Student: The target is the magnesium-dependent phosphatase P8B7.31 from Dikarya, possibly just one domain of it.

Target sequence: MEARWPRLVVFDLDYTLWPLWVDTHVDPPLKRTQHINQVVDRGGQPLSFYDPVPEILFQLRQNNVKIGAASRTQAPSVAKQALAGLMITPPASQEPPVSALSLFDYMEIYPGSKVAHFRRLAQLSEIPFHDMLFFDDEHRNGT

Starting binder, 72 residues: MKFIVEEENGDPLRYLLLDEDGIKAYARFTIKPTGLVEVTFIDNVLKTPDGLEIFNEAMRRGLELAYDYISQ

Backbone model:
Amino acid sequence: MEARWPRLVVFDLDYTLWPLWVDTHVDPPLKRTQHINQVVDRGGQPLSFYDPVPEILFQLRQNNVKIGAASRTQAPSVAKQALAGLMITPPASQEPPVSALSLFDYMEIYPGSKVAHFRRLAQLSEIPFHDMLFFDDEHRNGT
Amino acid sequence: MKFIVEEENGDPLRYLLLDEDGIKAYARFTIKPTGLVEVTFIDNVLKTPDGLEIFNEAMRRGLELAYDYISQ
């Protein structure tokens, strides 16, 4: 085990990987466009990962770090649709794009307390909590 | 580049990621009773083209905190 890499990195989704709430701001379904790293909803509103996210995900995979999602969204199917539809390229750039969903080893996407999400992640992965990291977001004014 | 502890009265602990160009990001590190380290990026919308570097430094710091925690 190398001390500089976690065994599992877990991401929140809304406002952590993309700049909206899928249960509030999206009019499903989400569909791919001709653009990499983009889906659009029924009304034409785009959703893309923040610019550095694709490279972050490929870097984790390249270093044998498991990737998880933990989200409390009221729209789990829309969140999974976004992950599946977002086509992203590897860091080497000569590879064909892949669905971002294919890079996630674990997905705990459903309403409720994050305690339940992390209990299931620990059970499924068999990775101790001190070998995980969880990334989420916060706005300064409490949102 | 290093995270600097910044504490404000009544506010959560904040860490600053600095280089020669100034503040790059704010992050809060929370160690849960389970040993899980939660890294919270504050106001990260449109933060910086340095996102990979910021993530990597936050990951390194988070692991340091986790290992320090279990070693006590």

Where does the binder sit?

Tutor: Its fourth strand pairs with the target strand running from Met132 to Asp137. Its helix lies across a largely hydrophobic target surface that includes Trp5, Pro6, Ile56, Leu60 and Phe135. Every structure and binding outcome here is computed, with nothing measured.

Student: In the first trial, the binder differs only by Gly35→Ala. How does its affinity compare?

Tutor: Predicted affinity is higher. Glycine, on the pairing strand, only grazes the target's Phe129 and His130, whereas alanine rests against His130. The methyl group may fill a gap and steady the strand. Binder Ile31 also gains contact with target Val115 and Phe118. This becomes the baseline.

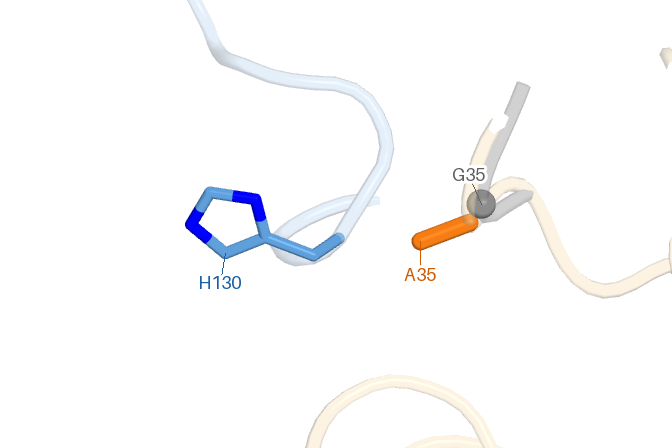
Gly35→Ala beside His130, with the old side chain gray, the new one orange and target residues blue. Here and below, any dashes link polar atoms that lie close in one sampled model; only those that persist from model to model count as bonds in the text.

Student: Is binding better after Leu46→Phe?

Tutor: No, it is predicted to be worse. This loop leucine skims the target's Thr16, Tyr50 and Pro52, while phenylalanine presses against Tyr50, Val53 and Ile56. Those added contacts don't explain the loss.

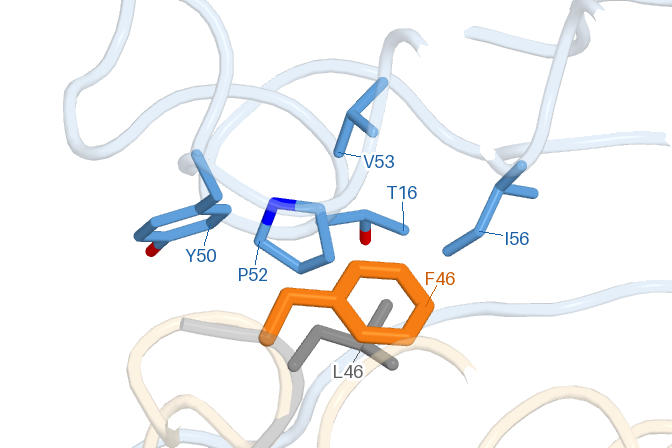
Leu46→Phe with target Thr16, Tyr50, Pro52, Val53 and Ile56.

Student: Should I expect Leu52→Ile to leave binding intact?

Tutor: Expect a change for the worse. Both helix residues lie against the target's Glu55 and Ile56, and isoleucine adds Gln59. Branching next to the backbone suits a helix less well, which may matter.

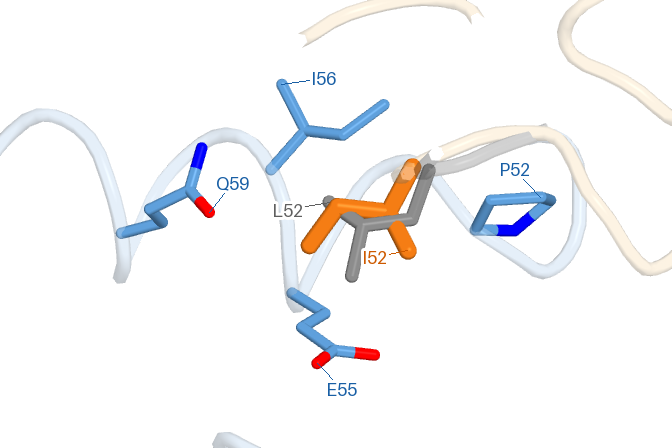
Leu52→Ile with target Pro52, Glu55, Ile56 and Gln59.

Student: Would Ala35→Gly/Glu38→Met hold the target more firmly?

Tutor: Less firmly, by prediction. Glycine gives up the packing on target His130. On the same strand, methionine keeps contact with target Phe134 and escapes Asp136's like charge, but loses a salt bridge to Lys114. Undoing the earlier gain may contribute, though the effects aren't separated.

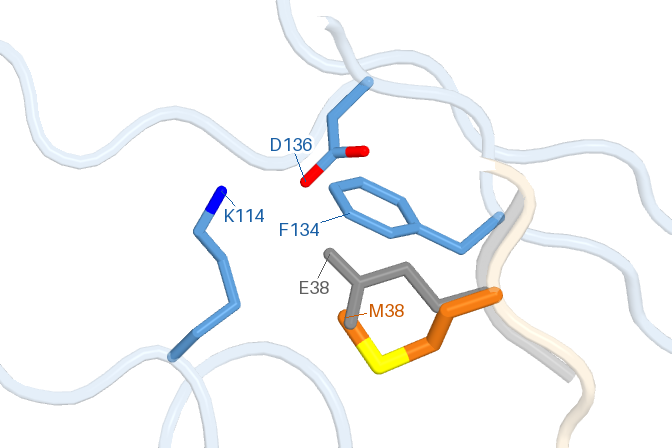
Glu38→Met with target Lys114, Phe134 and Asp136.

Student: Imagine the baseline with only Ile42→Leu. How does affinity compare?

Tutor: It is computed to be lower. Either loop residue leans on the target's Glu138, so the contacts offer no clear reason.

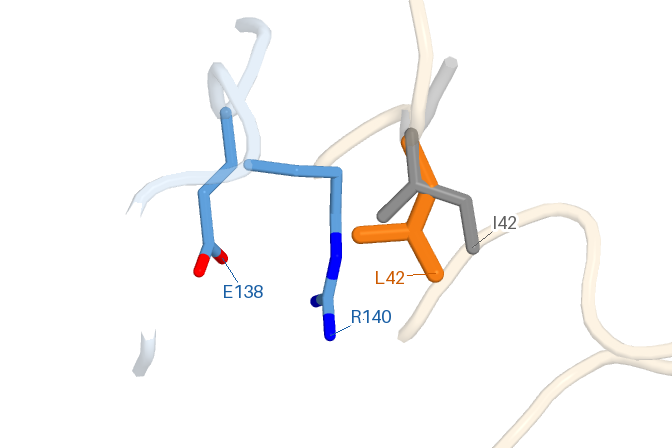
Ile42→Leu with target Glu138 and Arg140.

Student: Does Ala35→Arg improve binding?

Tutor: No, modelled binding worsens. Arginine hardly reaches the target's Phe129 and His130, losing alanine's close fit. With glycine also faring worse, this spot seems to suit a small nonpolar side chain.

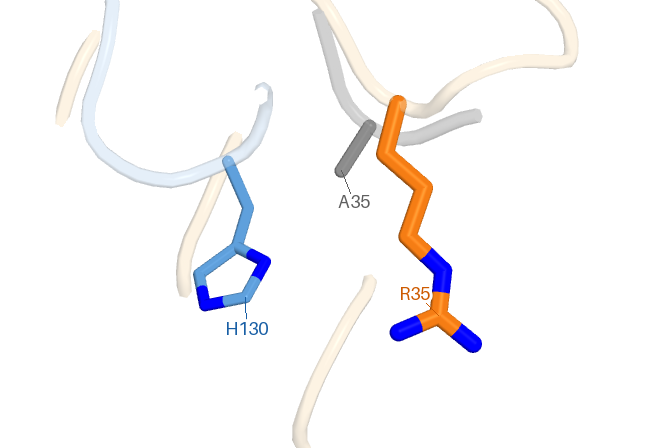
Ala35→Arg beside target His130.

Student: Does Met59→Lys/Ala66→Ser leave binding intact or change it?

Tutor: The prediction changes for the worse. Both helix positions gain hydrogen bonds to the target backbone, lysine at Arg4 and serine at His130. But lysine loses methionine's contact with target Leu60, and serine loses alanine's packing on His130. A charge among hydrophobic residues may be costly, though either mutation could be responsible.

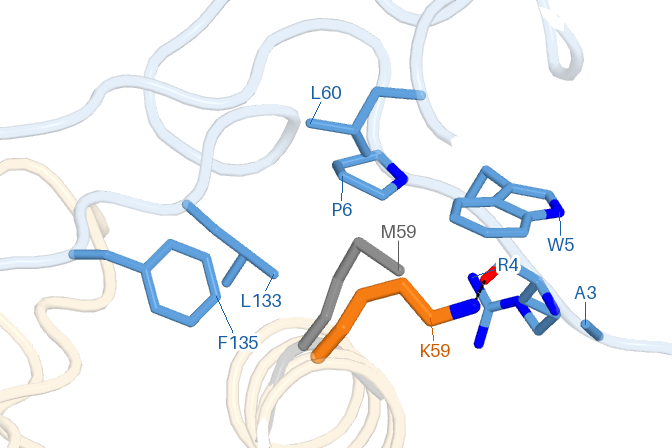
Met59→Lys with target Arg4, Trp5, Pro6, Leu60 and Leu133.

Student: Would Met59→Phe give a firmer hold?

Tutor: No, the predicted hold is far weaker. Phenylalanine keeps methionine's target partners, Trp5, Pro6, Leu60 and Leu133, and adds Phe135, while binder Phe55 loses contact with Leu60. A rigid ring may crowd a space that flexible methionine fits.

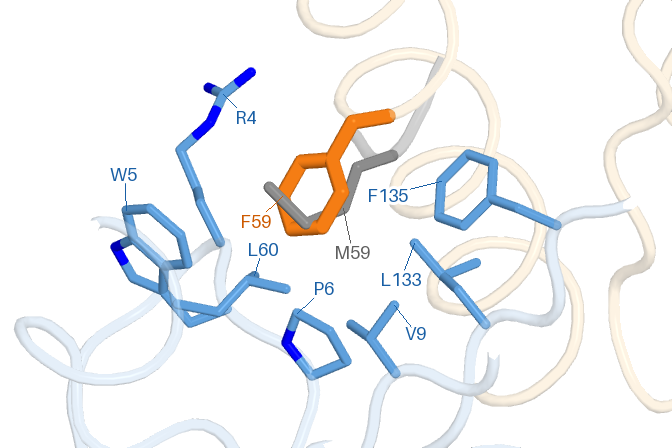
Met59→Phe with target Trp5, Pro6, Leu60, Leu133 and Phe135.

Student: How does affinity compare with Asp43→Tyr alone?

Tutor: It is predicted to be lower. Neither the baseline's aspartate nor tyrosine makes lasting target contact from this loop, so direct contacts leave the result unexplained.

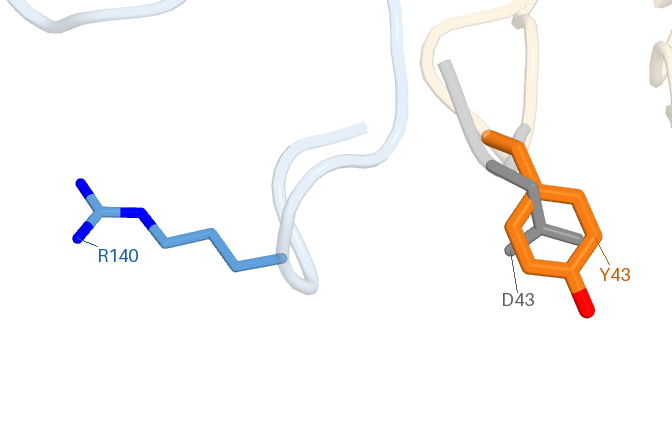
Asp43→Tyr near target Arg140.

Student: Is binding better after Val37→Met/Phe41→Trp?

Tutor: No, it is worse in the model. Strand position 37 still lies against target Leu133 and position 41 against Phe135, and their backbone hydrogen bonds survive. The larger side chains find no new partners and may simply fit less well.

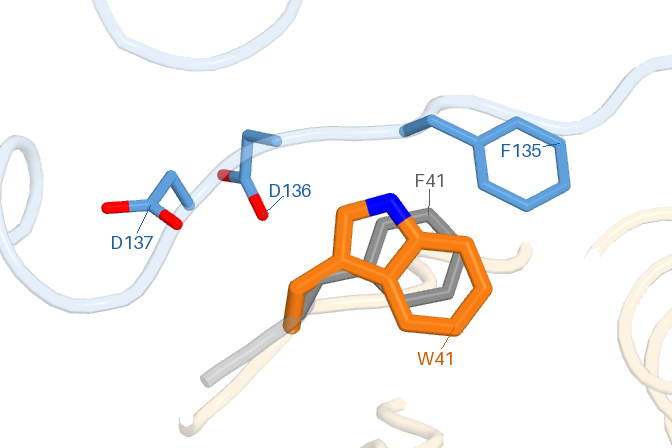
Phe41→Trp with target Phe135, Asp136 and Asp137.

Student: Should I expect Arg28→Lys/Leu46→Ala to change binding?

Tutor: Yes, expect it to weaken. On the third strand, lysine trades arginine's proximity to the target's positive Lys114 for a salt bridge with Glu138, which looks favorable. In the loop, alanine retains only a faint touch on target Pro52. The shorter side chain may be the cost, but it isn't tested alone.

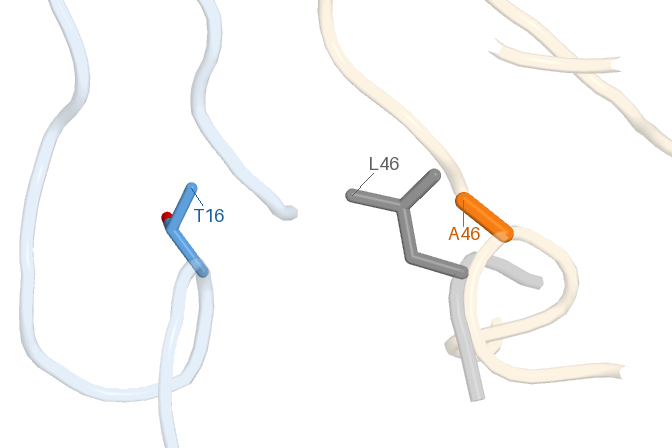
Leu46→Ala near target Thr16.

Student: Would Met59→Ile/Leu63→Phe grip more firmly?

Tutor: The computed grip is weaker. Isoleucine exchanges target Leu60 for Phe135. A turn along the helix, phenylalanine keeps leucine's contacts with target Arg4, Trp5 and Pro6 and adds Asp131. Either new shape might disturb how the helix sits.

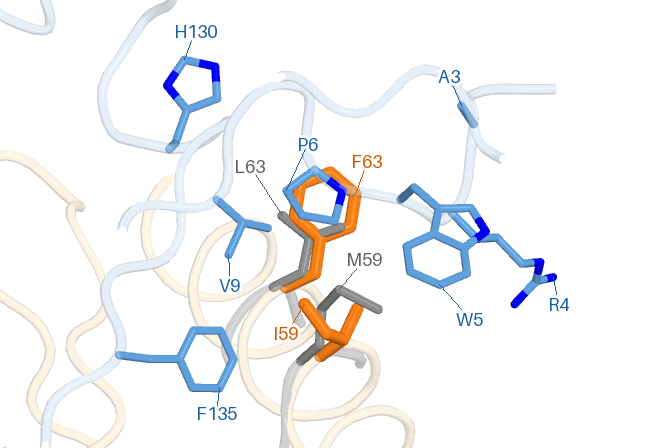
Met59→Ile/Leu63→Phe with target Arg4, Trp5, Pro6, His130 and Phe135.

Student: Suppose the only difference is Leu52→Phe. What happens to affinity?

Tutor: Predicted affinity falls. Like isoleucine, phenylalanine adds target Gln59 to Glu55 and Ile56. Branching next to the backbone can't explain both losses, so leucine's particular shape probably fits best of the three.

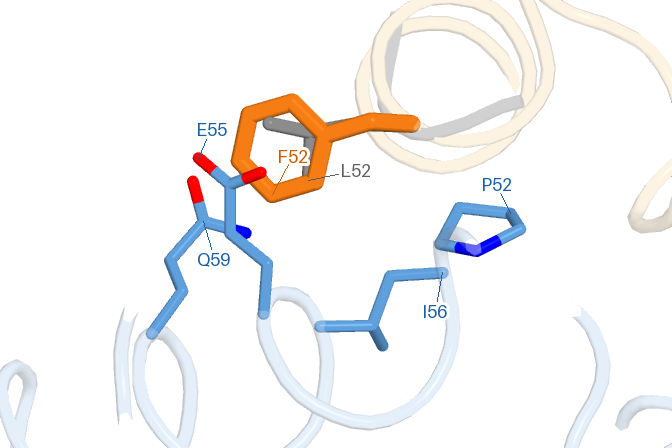
Leu52→Phe with target Pro52, Glu55, Ile56 and Gln59.

Student: Is binding better with Phe41→Tyr/Leu63→Trp?

Tutor: No, it is predicted to be far worse. Tyrosine preserves the strand's contacts but brings a hydroxyl toward the target's nonpolar Phe135. Tryptophan keeps leucine's partners and reaches target Asp131. A buried hydroxyl or excess bulk could hurt, and this trial can't tell which.

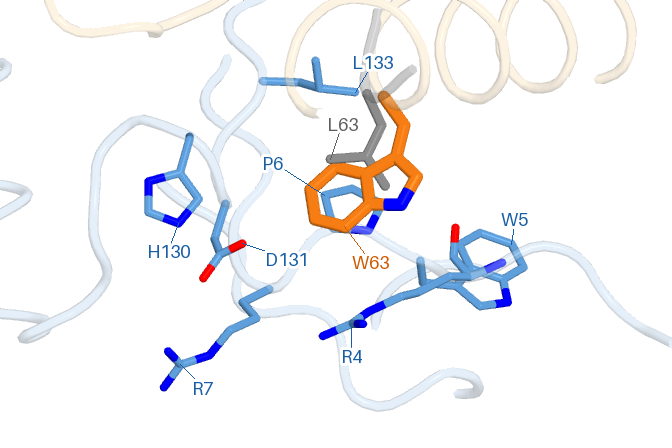
Leu63→Trp with target Arg4, Trp5, Pro6 and Asp131.

Student: Does Arg28→Asp/Gly62→Tyr leave binding intact?

Tutor: No, modelled binding becomes much worse. Aspartate removes the like-charge pairing with target Lys114 but finds no steady partner. Where the helix glycine only brushes target Leu133, tyrosine meets Pro6 and Leu133 and hydrogen-bonds to His130's backbone. The ring may act as a wedge, though the charge reversal could also matter.

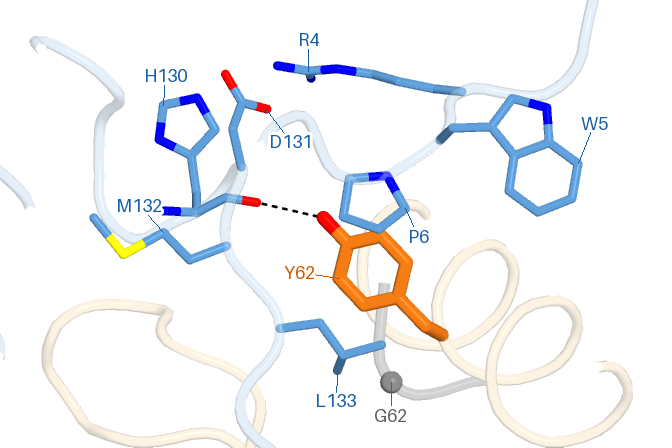
Gly62→Tyr with target Pro6, His130 and Leu133.

Student: Would Ile23→Thr/Glu38→Val hold the target more firmly?

Tutor: Yes, more firmly, according to the prediction. Loop position 23 has no stable target contact either way. Valine keeps target Phe134 and sheds both the Lys114 salt bridge and the repulsion from Asp136. It also favors strands more than glutamate or methionine, a plausible advantage, although neither mutation is isolated.

Elsewhere, binder Arg28 pairs with target Glu138 and Ile31 loses its target contacts. Many weaker variants share those shifts, so they hardly explain the gain. This becomes the baseline, with Ala35 retained.

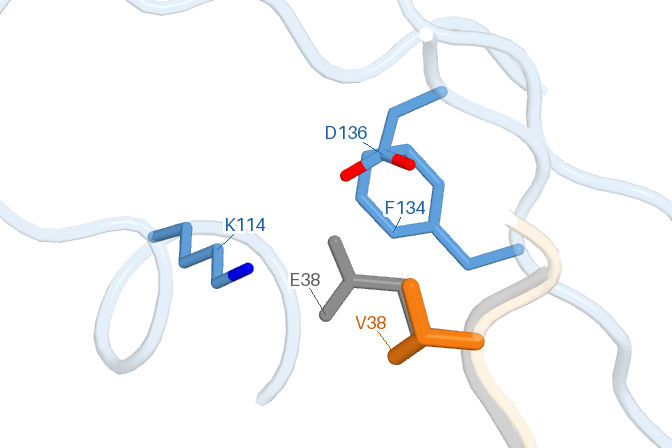
Glu38→Val with target Lys114, Phe134 and Asp136.

Student: Imagine adding just Val39→Arg. How does affinity compare?

Tutor: Predicted affinity is far lower. Valine lies against target Phe135 and makes backbone hydrogen bonds with Phe134 and Asp136. Arginine loses these, forming a salt bridge with Asp136 but approaching the target's positive Arg140. Binder Val38 and Thr40 take over the backbone bonds, and Ala35 leaves target His130. This suggests the strand slips out of register rather than bury a charge.

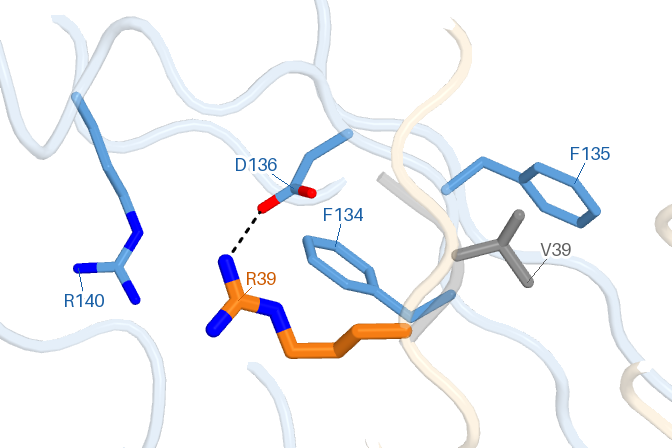
Val39→Arg with target Phe134, Phe135, Asp136 and Arg140.

Student: Is binding better after Asn56→Gln?

Tutor: No, it is essentially unchanged in the prediction. Either amide hydrogen-bonds from the helix to the target's Gln59, so the extra length seems tolerated. The baseline keeps asparagine.

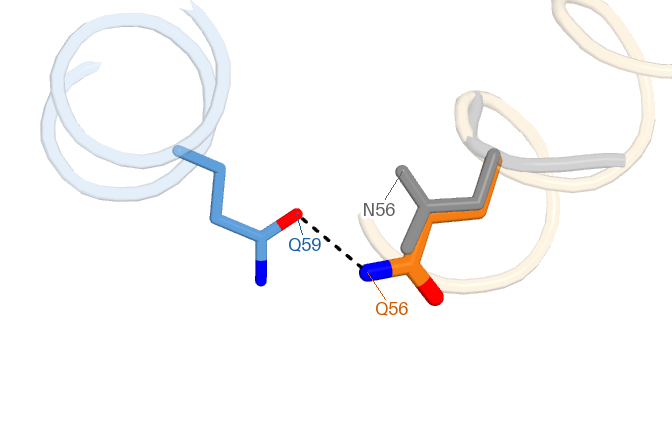
Asn56→Gln beside target Gln59.

Student: Which design is best overall?

Tutor: The one carrying Ile23→Thr/Gly35→Ala/Glu38→Val. It is predicted to bind far better than the start, and its interface is modelled with confidence.

Final sequence: MKFIVEEENGDPLRYLLLDEDGTKAYARFTIKPTALVVVTFIDNVLKTPDGLEIFNEAMRRGLELAYDYISQ

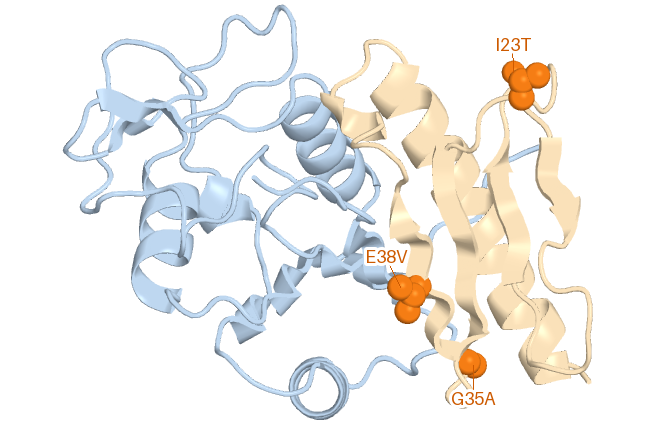
The final complex, with the target pale blue, the binder pale orange and side chains that differ from the start as orange spheres.

Student: So what does this target want from a binder?

Tutor: The predictions favor a strand held in register by backbone hydrogen bonds from binder Val37, Val39 and Phe41, whose hydrophobic side chains cover target Leu133 and Phe135. Binder Leu36 adds packing on target Phe118, Phe129 and Met132. Position 35 does best with a small alanine against target His130, and the best design has uncharged valine at 38, beside target Phe134 and Asp136.

On the helix, they favor keeping the binder's hydrophobic Leu52, Phe55, Met59 and Leu63, which cover the target from Ile56 and Leu60 across to Trp5 and Pro6. Either amide serves at position 56, and the loop does best keeping Ile42, Asp43 and Leu46.

They disfavor arginine at 35 and especially 39, and phenylalanine at 46, 52 and especially 59. Larger rings at 41, 62 and 63 also look risky, though these appear only in paired mutations. Against this target, the predictions favor close fit and intact strand pairing over added bulk or an extra salt bridge.